# Designing a minibinder for ribosomal protein L22

The surface covered by this binder is a largely helical face of 50S ribosomal protein L22 from Candidatus Tremblaya phenacola, where a hydrophobic patch lies among lysines and arginines. The binder has 74 residues and meets it with two helices.

Target sequence: MNTKVIYRCIQMSAQKVRSLSRGLNNVSASKATDILSFHKRKAACLLKRLIQSAVQNIVYIHSTNVTNLKIKAINVDKASSRLKPSPRAKGRVNYLEKQSCHVSIIIEVS

Starting binder: SELERLERLLERLYRAEDITMRAIMAIPIYRVFVAPGDEEIQKKLKERIDELDKILDIIEEMEEETKKRIRELQ

Predicted starting complex, target first:
């Protein structure tokens, strides 16, 4: 049984999340968090927190054991980039791209 | 043009970042699945992760500087 958990508008580059997620397919949720714990990058910490949150919700809803949860897939979509105006001294407005993404975690419940 | 050159540089930096992050991911997978109890191997793999992480710091600094130069030209 597959359960999909969606996290929208995460302040994290889609590219960085995709790079991290490629090694986590078919890995148990507990091992995935262990693997991500070895990274000190912000994106790895955020992805670990998202997985842990998804796991806690599924364990509660399905009354199942954490050891029965495997990450089937992590899909990452680039969210709308917001251009944040940054006033300039010459009356011009410069725009900073604030990257965000949507992270969908598909967890197989055995 | 200078803008086009900077944009190509930024794309190459993103690719280098992706490759380096994927190399870092391979090491924790090995630590968790293959050698969890071998303290000497664990120490060497942690040192390797730390080295790759320093490379990521350099790449991220170059990305931010390149983005800044692109914004200045626009």
């Amino acid at each position: 049984m597959n359960t999909k958990v969606i996290y929208r508008c995460i302040q994290m580059s889609a590219q960085k999340v995709r790079s991290l997620s490629r090694g986590l397919n078919n890995v148990s949720a507990s091992k995935a968090t262990d693997i991500l714990s070895f990274h000190k990058r912000k994106a790895a910490c955020l992805l670990k927190r998202l997985i842990q949150s998804a796991v806690q919700n599924i364990v509660y809803i399905h009354s199942t054991n954490v050891t029965n949860l495997k990450i089937k897939a992590i899909n990452v979509d680039k969210a709308s980039s917001r251009l944040k105006p940054s006033p300039r001294a010459k009356g011009r407005v410069n725009y900073l791209e604030k990257q965000s993404c949507h992270v969908s975690i598909i967890i197989e419940v055995s | 043009s200078e803008l086009e050159r900077l944009e190509r540089l930024l794309e190459r930096l993103y690719r280098a970042e992706d490759i380096t992050m994927r190399a870092i991911m391979a090491i924790p997978i090995y630590r968790v699945f293959v050698a969890p109890g071998d303290e000497e191997i664990q120490k060497k793999l942690k040192e390797r992760i730390d080295e790759l992480d320093k490379i990521l710091d350099i790449i991220e600094e170059m990305e931010e500087e390149t983005k800044k130069r692109i914004r200045e030209l626009q």

All structures and outcomes here come from prediction, and none has been measured. Each round mutates the best design so far, called the parent sequence, and only a variant that outranks it is carried forward.

## Round 1: Arg31Trp

What happens when Arg31, which rests against target Phe38 from the binder's first helix, becomes tryptophan?

The two designs are about level by the score, so the parent sequence stays. Trp31 also lies against Phe38, now joined by binder Lys46 and Ile49. Either side chain can apparently cover this ring.

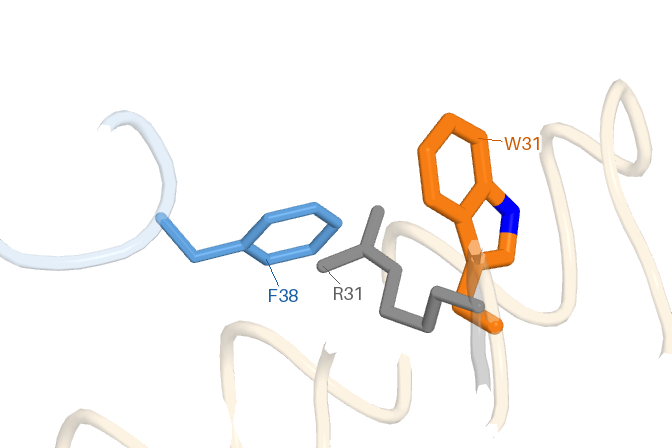
Arg31Trp beside target Phe38, with the old side chain gray, the new one orange and target residues blue. In every panel, a dashed line is a polar contact in that particular model; a bond that most other predictions lack is treated as absent in the text.

## Round 2: Glu17Ala and Ile29Phe

In the first helix, Glu17 forms a salt bridge with target Lys16, and Ile29 touches target Gly23 and Ile35. How do alanine at 17 and phenylalanine at 29 fare together?

The pair is disfavored by the calculation, which finds no reliable binding pose. The lost charge or the added bulk could be responsible, but their effects cannot be separated.

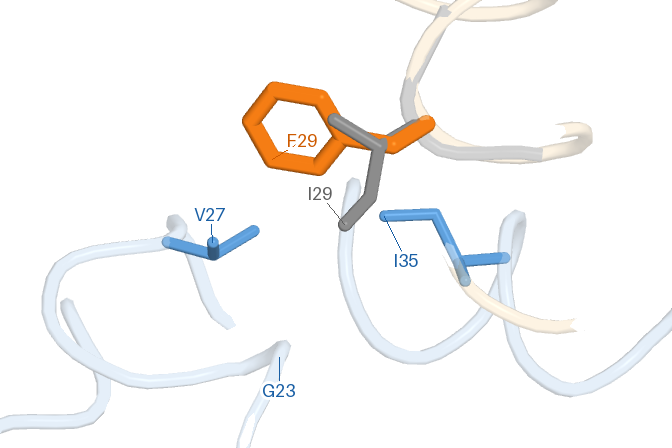
Ile29Phe with target Gly23, Val27 and Ile35.

## Round 3: Asp53Glu

Asp53, in the second helix, makes a salt bridge with target Arg41. What does lengthening it to glutamate do?

The variant comes out behind in the prediction, and its placement is uncertain. Since the charge is unchanged, the pairing may depend on aspartate's shorter reach.

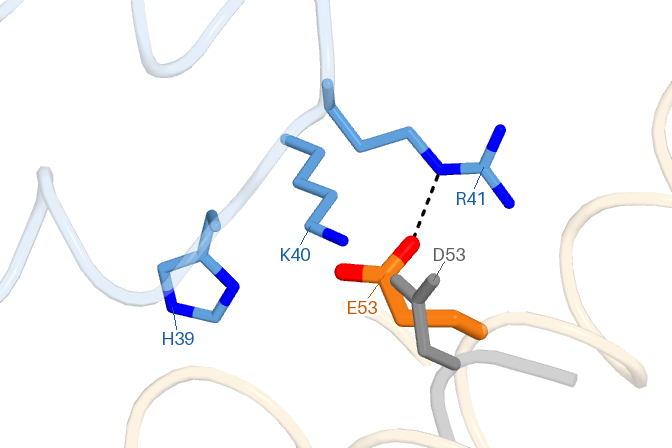
Asp53Glu with target His39, Lys40 and Arg41.

## Round 4: Glu17Lys

What follows from reversing the charge of binder Glu17, the partner of target Lys16?

Glu17Lys is inferior by the score and has no dependable pose. It probably turns an attraction into a repulsion between lysines.

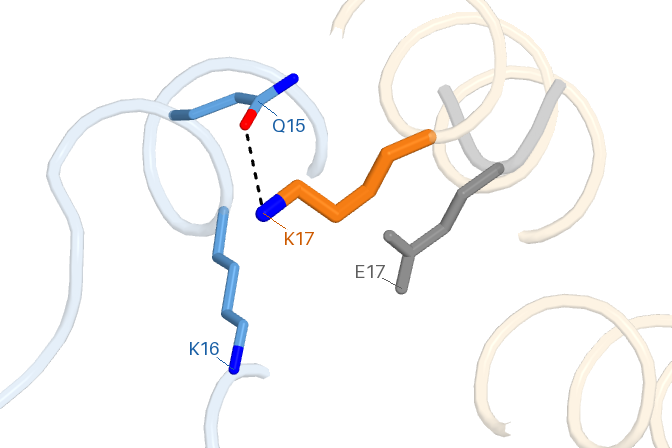
Glu17Lys near target Gln15 and Lys16.

## Round 5: Leu56Tyr

Leu56 leans on target Arg41 from the second helix. How does tyrosine do in its place?

The calculation disfavors it and cannot settle on a bound arrangement. Tyrosine can stack on arginine, but here its ring may crowd the neighboring salt bridges.

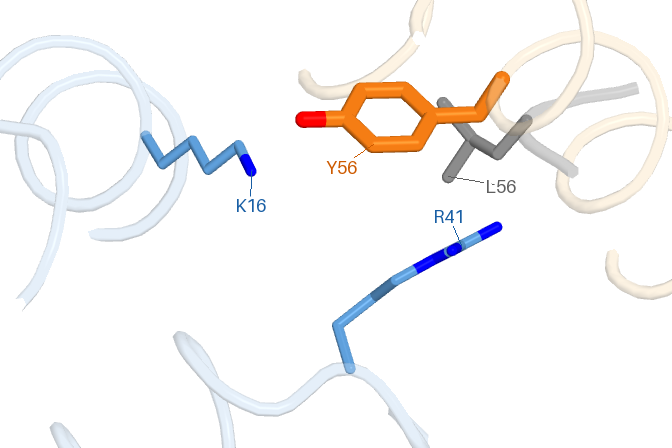
Leu56Tyr with target Lys16 and Arg41.

## Round 6: Met25Phe and Val32Glu

From the first helix, Met25 nestles among target Leu20, Leu24, Ile35, Leu36 and His39, while Val32 touches target Lys31 and Ile35. What if they become phenylalanine and glutamate, respectively?

This combination comes out behind, with no convincing pose. A rigid ring in the pocket or a charge beside Ile35 might each interfere, and this round cannot tell them apart.

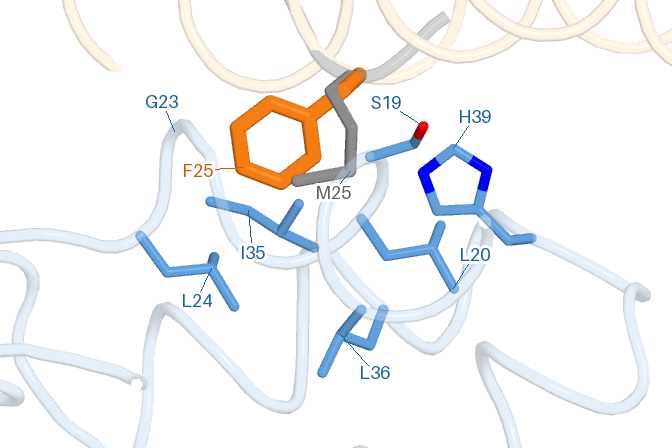
Met25Phe among target Ser19, Leu20, Gly23, Leu24, Ile35, Leu36 and His39.

## Round 7: Asp53Gln

How does neutral glutamine compare with binder Asp53, which pairs with target Arg41?

It is inferior by the score, and the docking is unresolved. Glutamine can form hydrogen bonds but lacks the charge and, like glutamate, is longer than this site seems to prefer.

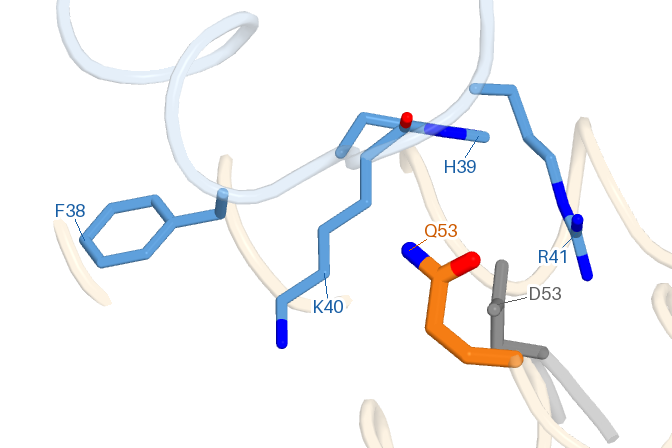
Asp53Gln with target Phe38, His39, Lys40 and Arg41.

## Round 8: Asp57Tyr

Asp57, a helical turn beyond Asp53, also bridges to target Arg41. What does tyrosine do here?

The prediction puts it behind the parent sequence and offers no trustworthy pose. A bulky neutral ring is probably a poor substitute for a small acid beside the arginine.

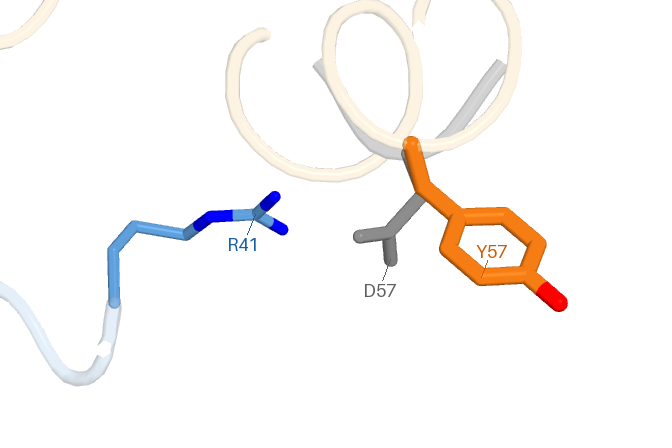
Asp57Tyr beside target Arg41.

## Round 9: Glu60Leu

Glu60, in the second helix, forms salt bridges with both target Lys16 and Arg41. What is the effect of leucine?

Glu60Leu is disfavored by the calculation, and no clear pose emerges. A hydrocarbon side chain would leave those neighboring positive charges without their shared partner.

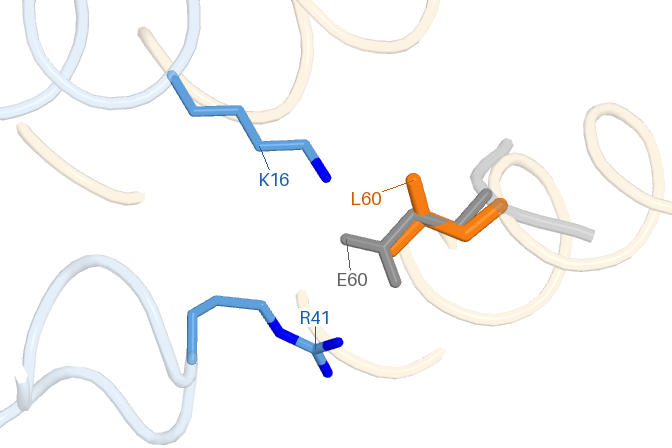
Glu60Leu with target Lys16 and Arg41.

## Round 10: Glu60Met

And if flexible methionine replaces binder Glu60 between target Lys16 and Arg41?

It comes out behind as well, again without a secure placement. Methionine roughly matches glutamate's reach, so the missing negative charge is the likely problem for both replacements.

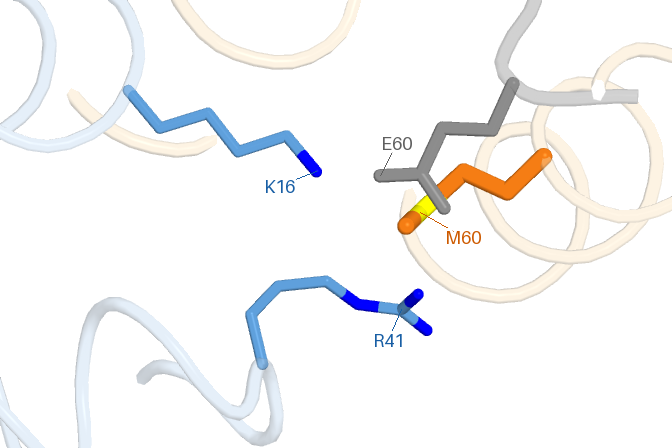
Glu60Met with target Lys16 and Arg41.

## Round 11: Arg22Asn and Asp57Glu

Binder Arg22, in the first helix, lies against the target's own Arg22 despite their like charges, and Asp57 pairs with target Arg41. How do asparagine at 22 and glutamate at 57 perform?

Together they are inferior by the score, and the pose is in doubt. Any relief of repulsion may be outweighed by lost packing or a displaced acid, though neither mutation is tested alone.

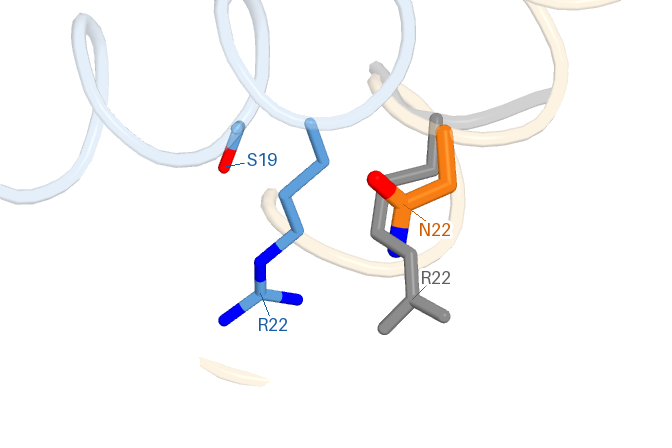
Arg22Asn near target Ser19 and Arg22, with the variant laid onto the earlier design's pose.

## Round 12: Met25Phe

What does phenylalanine do on its own in place of binder Met25, which fills the pocket around target Leu20 and Leu36?

The calculation disfavors it and gives no reliable pose, so it is costly even without Val32Glu. The pocket probably suits a slender, bendable chain better than a rigid ring.

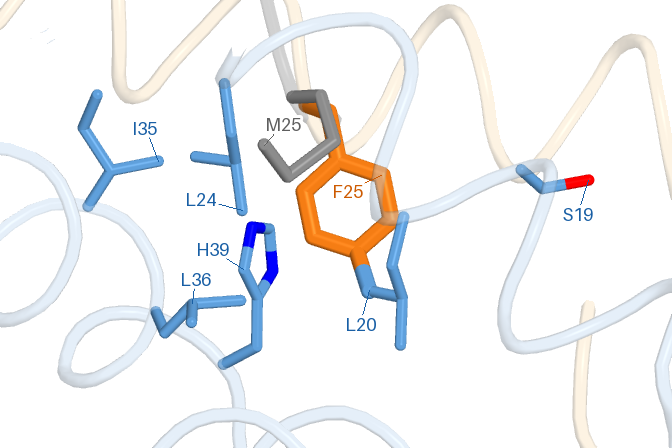
Met25Phe among target Ser19, Leu20, Leu24, Ile35, Leu36 and His39.

## Round 13: Arg22Leu and Asp57Ser

What if binder Arg22, lying against target Arg22, becomes leucine while Asp57, paired with target Arg41, becomes serine?

The variant falls behind in the prediction, with its position on the target unsettled. Serine cannot make the salt bridge, which may matter, but leucine's share of the loss is unknown.

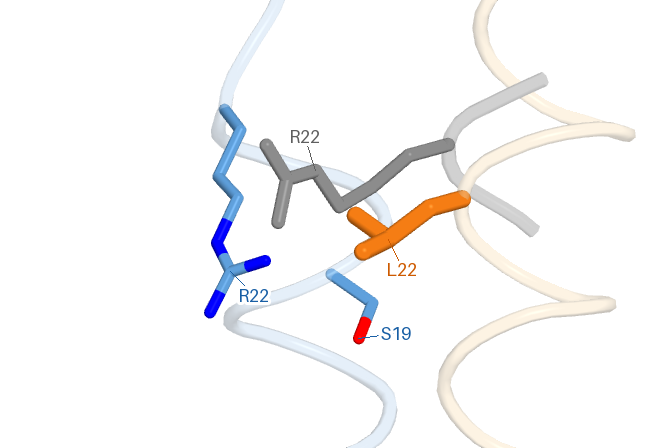
Arg22Leu near target Ser19 and Arg22.

## Round 14: Asp53Tyr

How does tyrosine fare in place of binder Asp53 and its salt bridge to target Arg41?

It is inferior by the score and yields no dependable pose. Glutamate, glutamine and tyrosine are all larger than aspartate, suggesting that a compact acid fits best beside this target loop.

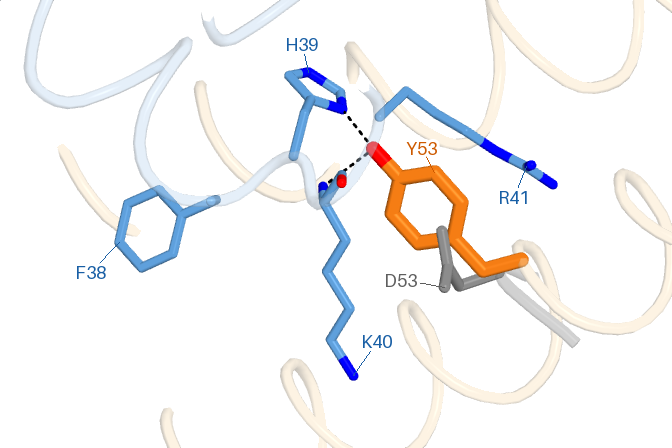
Asp53Tyr with target Phe38, His39, Lys40 and Arg41.

## Round 15: Arg71Tyr and Glu72Asp

Near the end of the second helix, Arg71 touches target Asn94, while Glu72 has no consistent partner. What comes of tyrosine at 71 and aspartate at 72?

The pair is favored by the calculation and becomes the parent sequence. Tyr71 rests on target Tyr95, Asp72 still lacks a steady contact, and binder Val32 now reaches target Phe38. Aromatic packing and one less positive charge facing a basic target may help, but neither mutation can be credited alone.

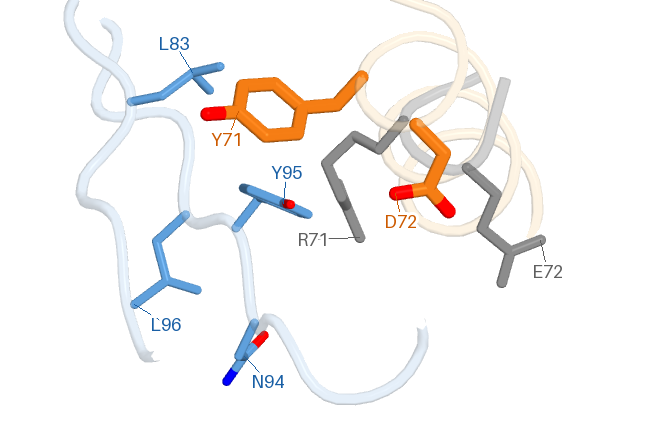
Arg71Tyr and Glu72Asp with target Leu83, Asn94, Tyr95 and Leu96.

## Round 16: Glu17Pro

What happens when proline replaces Glu17, the first-helix residue paired with target Lys16?

The design comes out far behind the new parent sequence, with no credible pose. Like alanine and lysine, proline gives up the salt bridge. It also lacks a backbone amide hydrogen and may distort the helix, which could explain the larger loss.

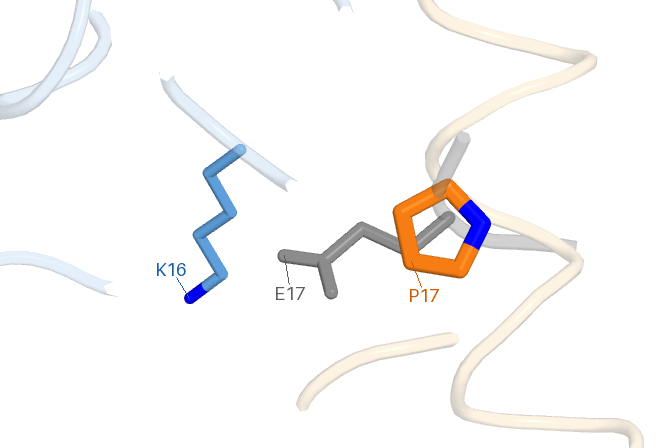
Glu17Pro beside target Lys16.

## Round 17: Ile24Ser

Ile24, in the first helix, presses against target His39. What does a small, polar serine do there?

Ile24Ser is far superior by the score and joins the parent sequence. Ser24 makes a hydrogen bond to His39, and binder Ile49 gains contact with target Phe38 and Lys40. Meanwhile, binder Met25 loses touch with target Ile35, and binder Phe33 with target Val27. The hydroxyl probably suits the polar histidine, and the smaller side chain may let the loop settle closer.

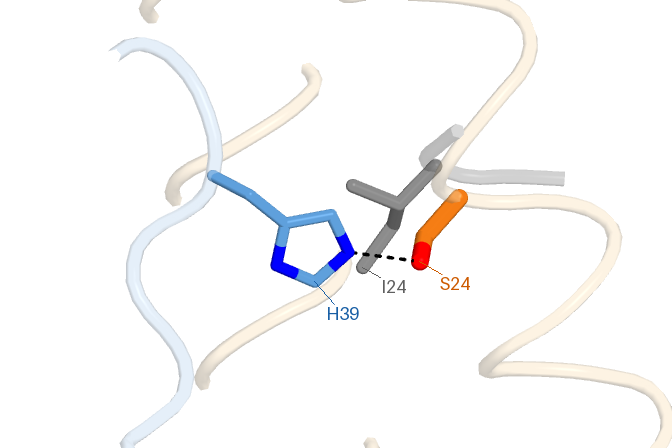
Ile24Ser beside target His39.

## Round 18: Pro28Ala

Pro28 sits within the first helix, now touching target Ile35, Phe38 and His39. How does alanine compare?

It comes out ahead in the prediction and is kept. Ala28 retains the contacts with Ile35 and Phe38 but not His39, which gains a backbone hydrogen bond with binder Ser24. Binder Met25 and Phe33 recover the contacts lost in the previous round. Packing drops away between binder Asp18 and target Gln15, binder Arg22 and target Ser19, and binder Ile49 and target Phe38. Alanine likely allows a more regular helix while staying small enough to fit.

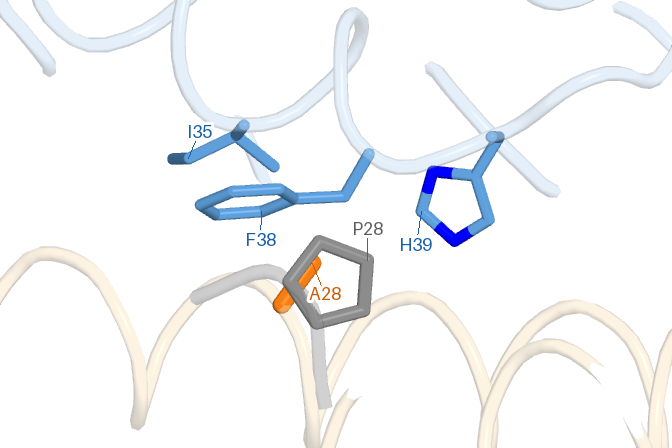
Pro28Ala with target Ile35, Phe38 and His39.

## The resulting design

The best design carries Ile24Ser, Pro28Ala, Arg71Tyr and Glu72Asp. It is far superior to the starting binder by the score, and its interface is predicted with confidence.

Final binder: SELERLERLLERLYRAEDITMRASMAIAIYRVFVAPGDEEIQKKLKERIDELDKILDIIEEMEEETKKRIYDLQ

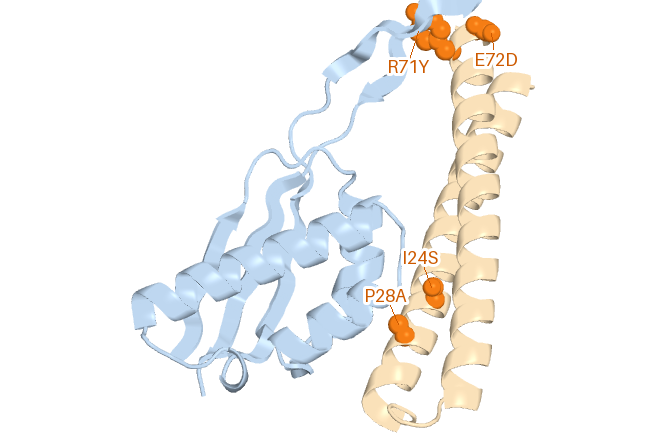
The whole final complex, with the target pale blue, the binder pale orange and side chains that differ from the start as orange spheres.

## What this target wants from a binder

The predictions favor a hydrophobic center on the first helix, with flexible Met25 in the pocket formed by target Leu20, Leu24, Ile35, Leu36 and His39. Binder Ile29, Val32 and Phe33 extend that patch. Small residues do best beside it: serine at 24 to hydrogen-bond with target His39, and alanine at 28 against target Ile35 and Phe38. Position 31 accepts arginine or tryptophan.

On the second helix, the calculations favor acids facing the target's positive charges. Binder Asp53, Asp57 and Glu60 surround target Arg41, with Leu56 alongside, and Glu60 also reaches target Lys16. Tyr71 and Asp72 are favored as a pair. In the final model, the former lies against target Asn94 and Tyr95, and the latter forms a salt bridge with target Arg88. Glu17 also appears worth keeping, although its bridge to Lys16 is not among the final contacts.

The predictions argue against bulky rings at binder positions 25, 53, 56 and 57, lengthening Asp53, neutralizing Glu60, lysine at 17, and proline at 17 or 28.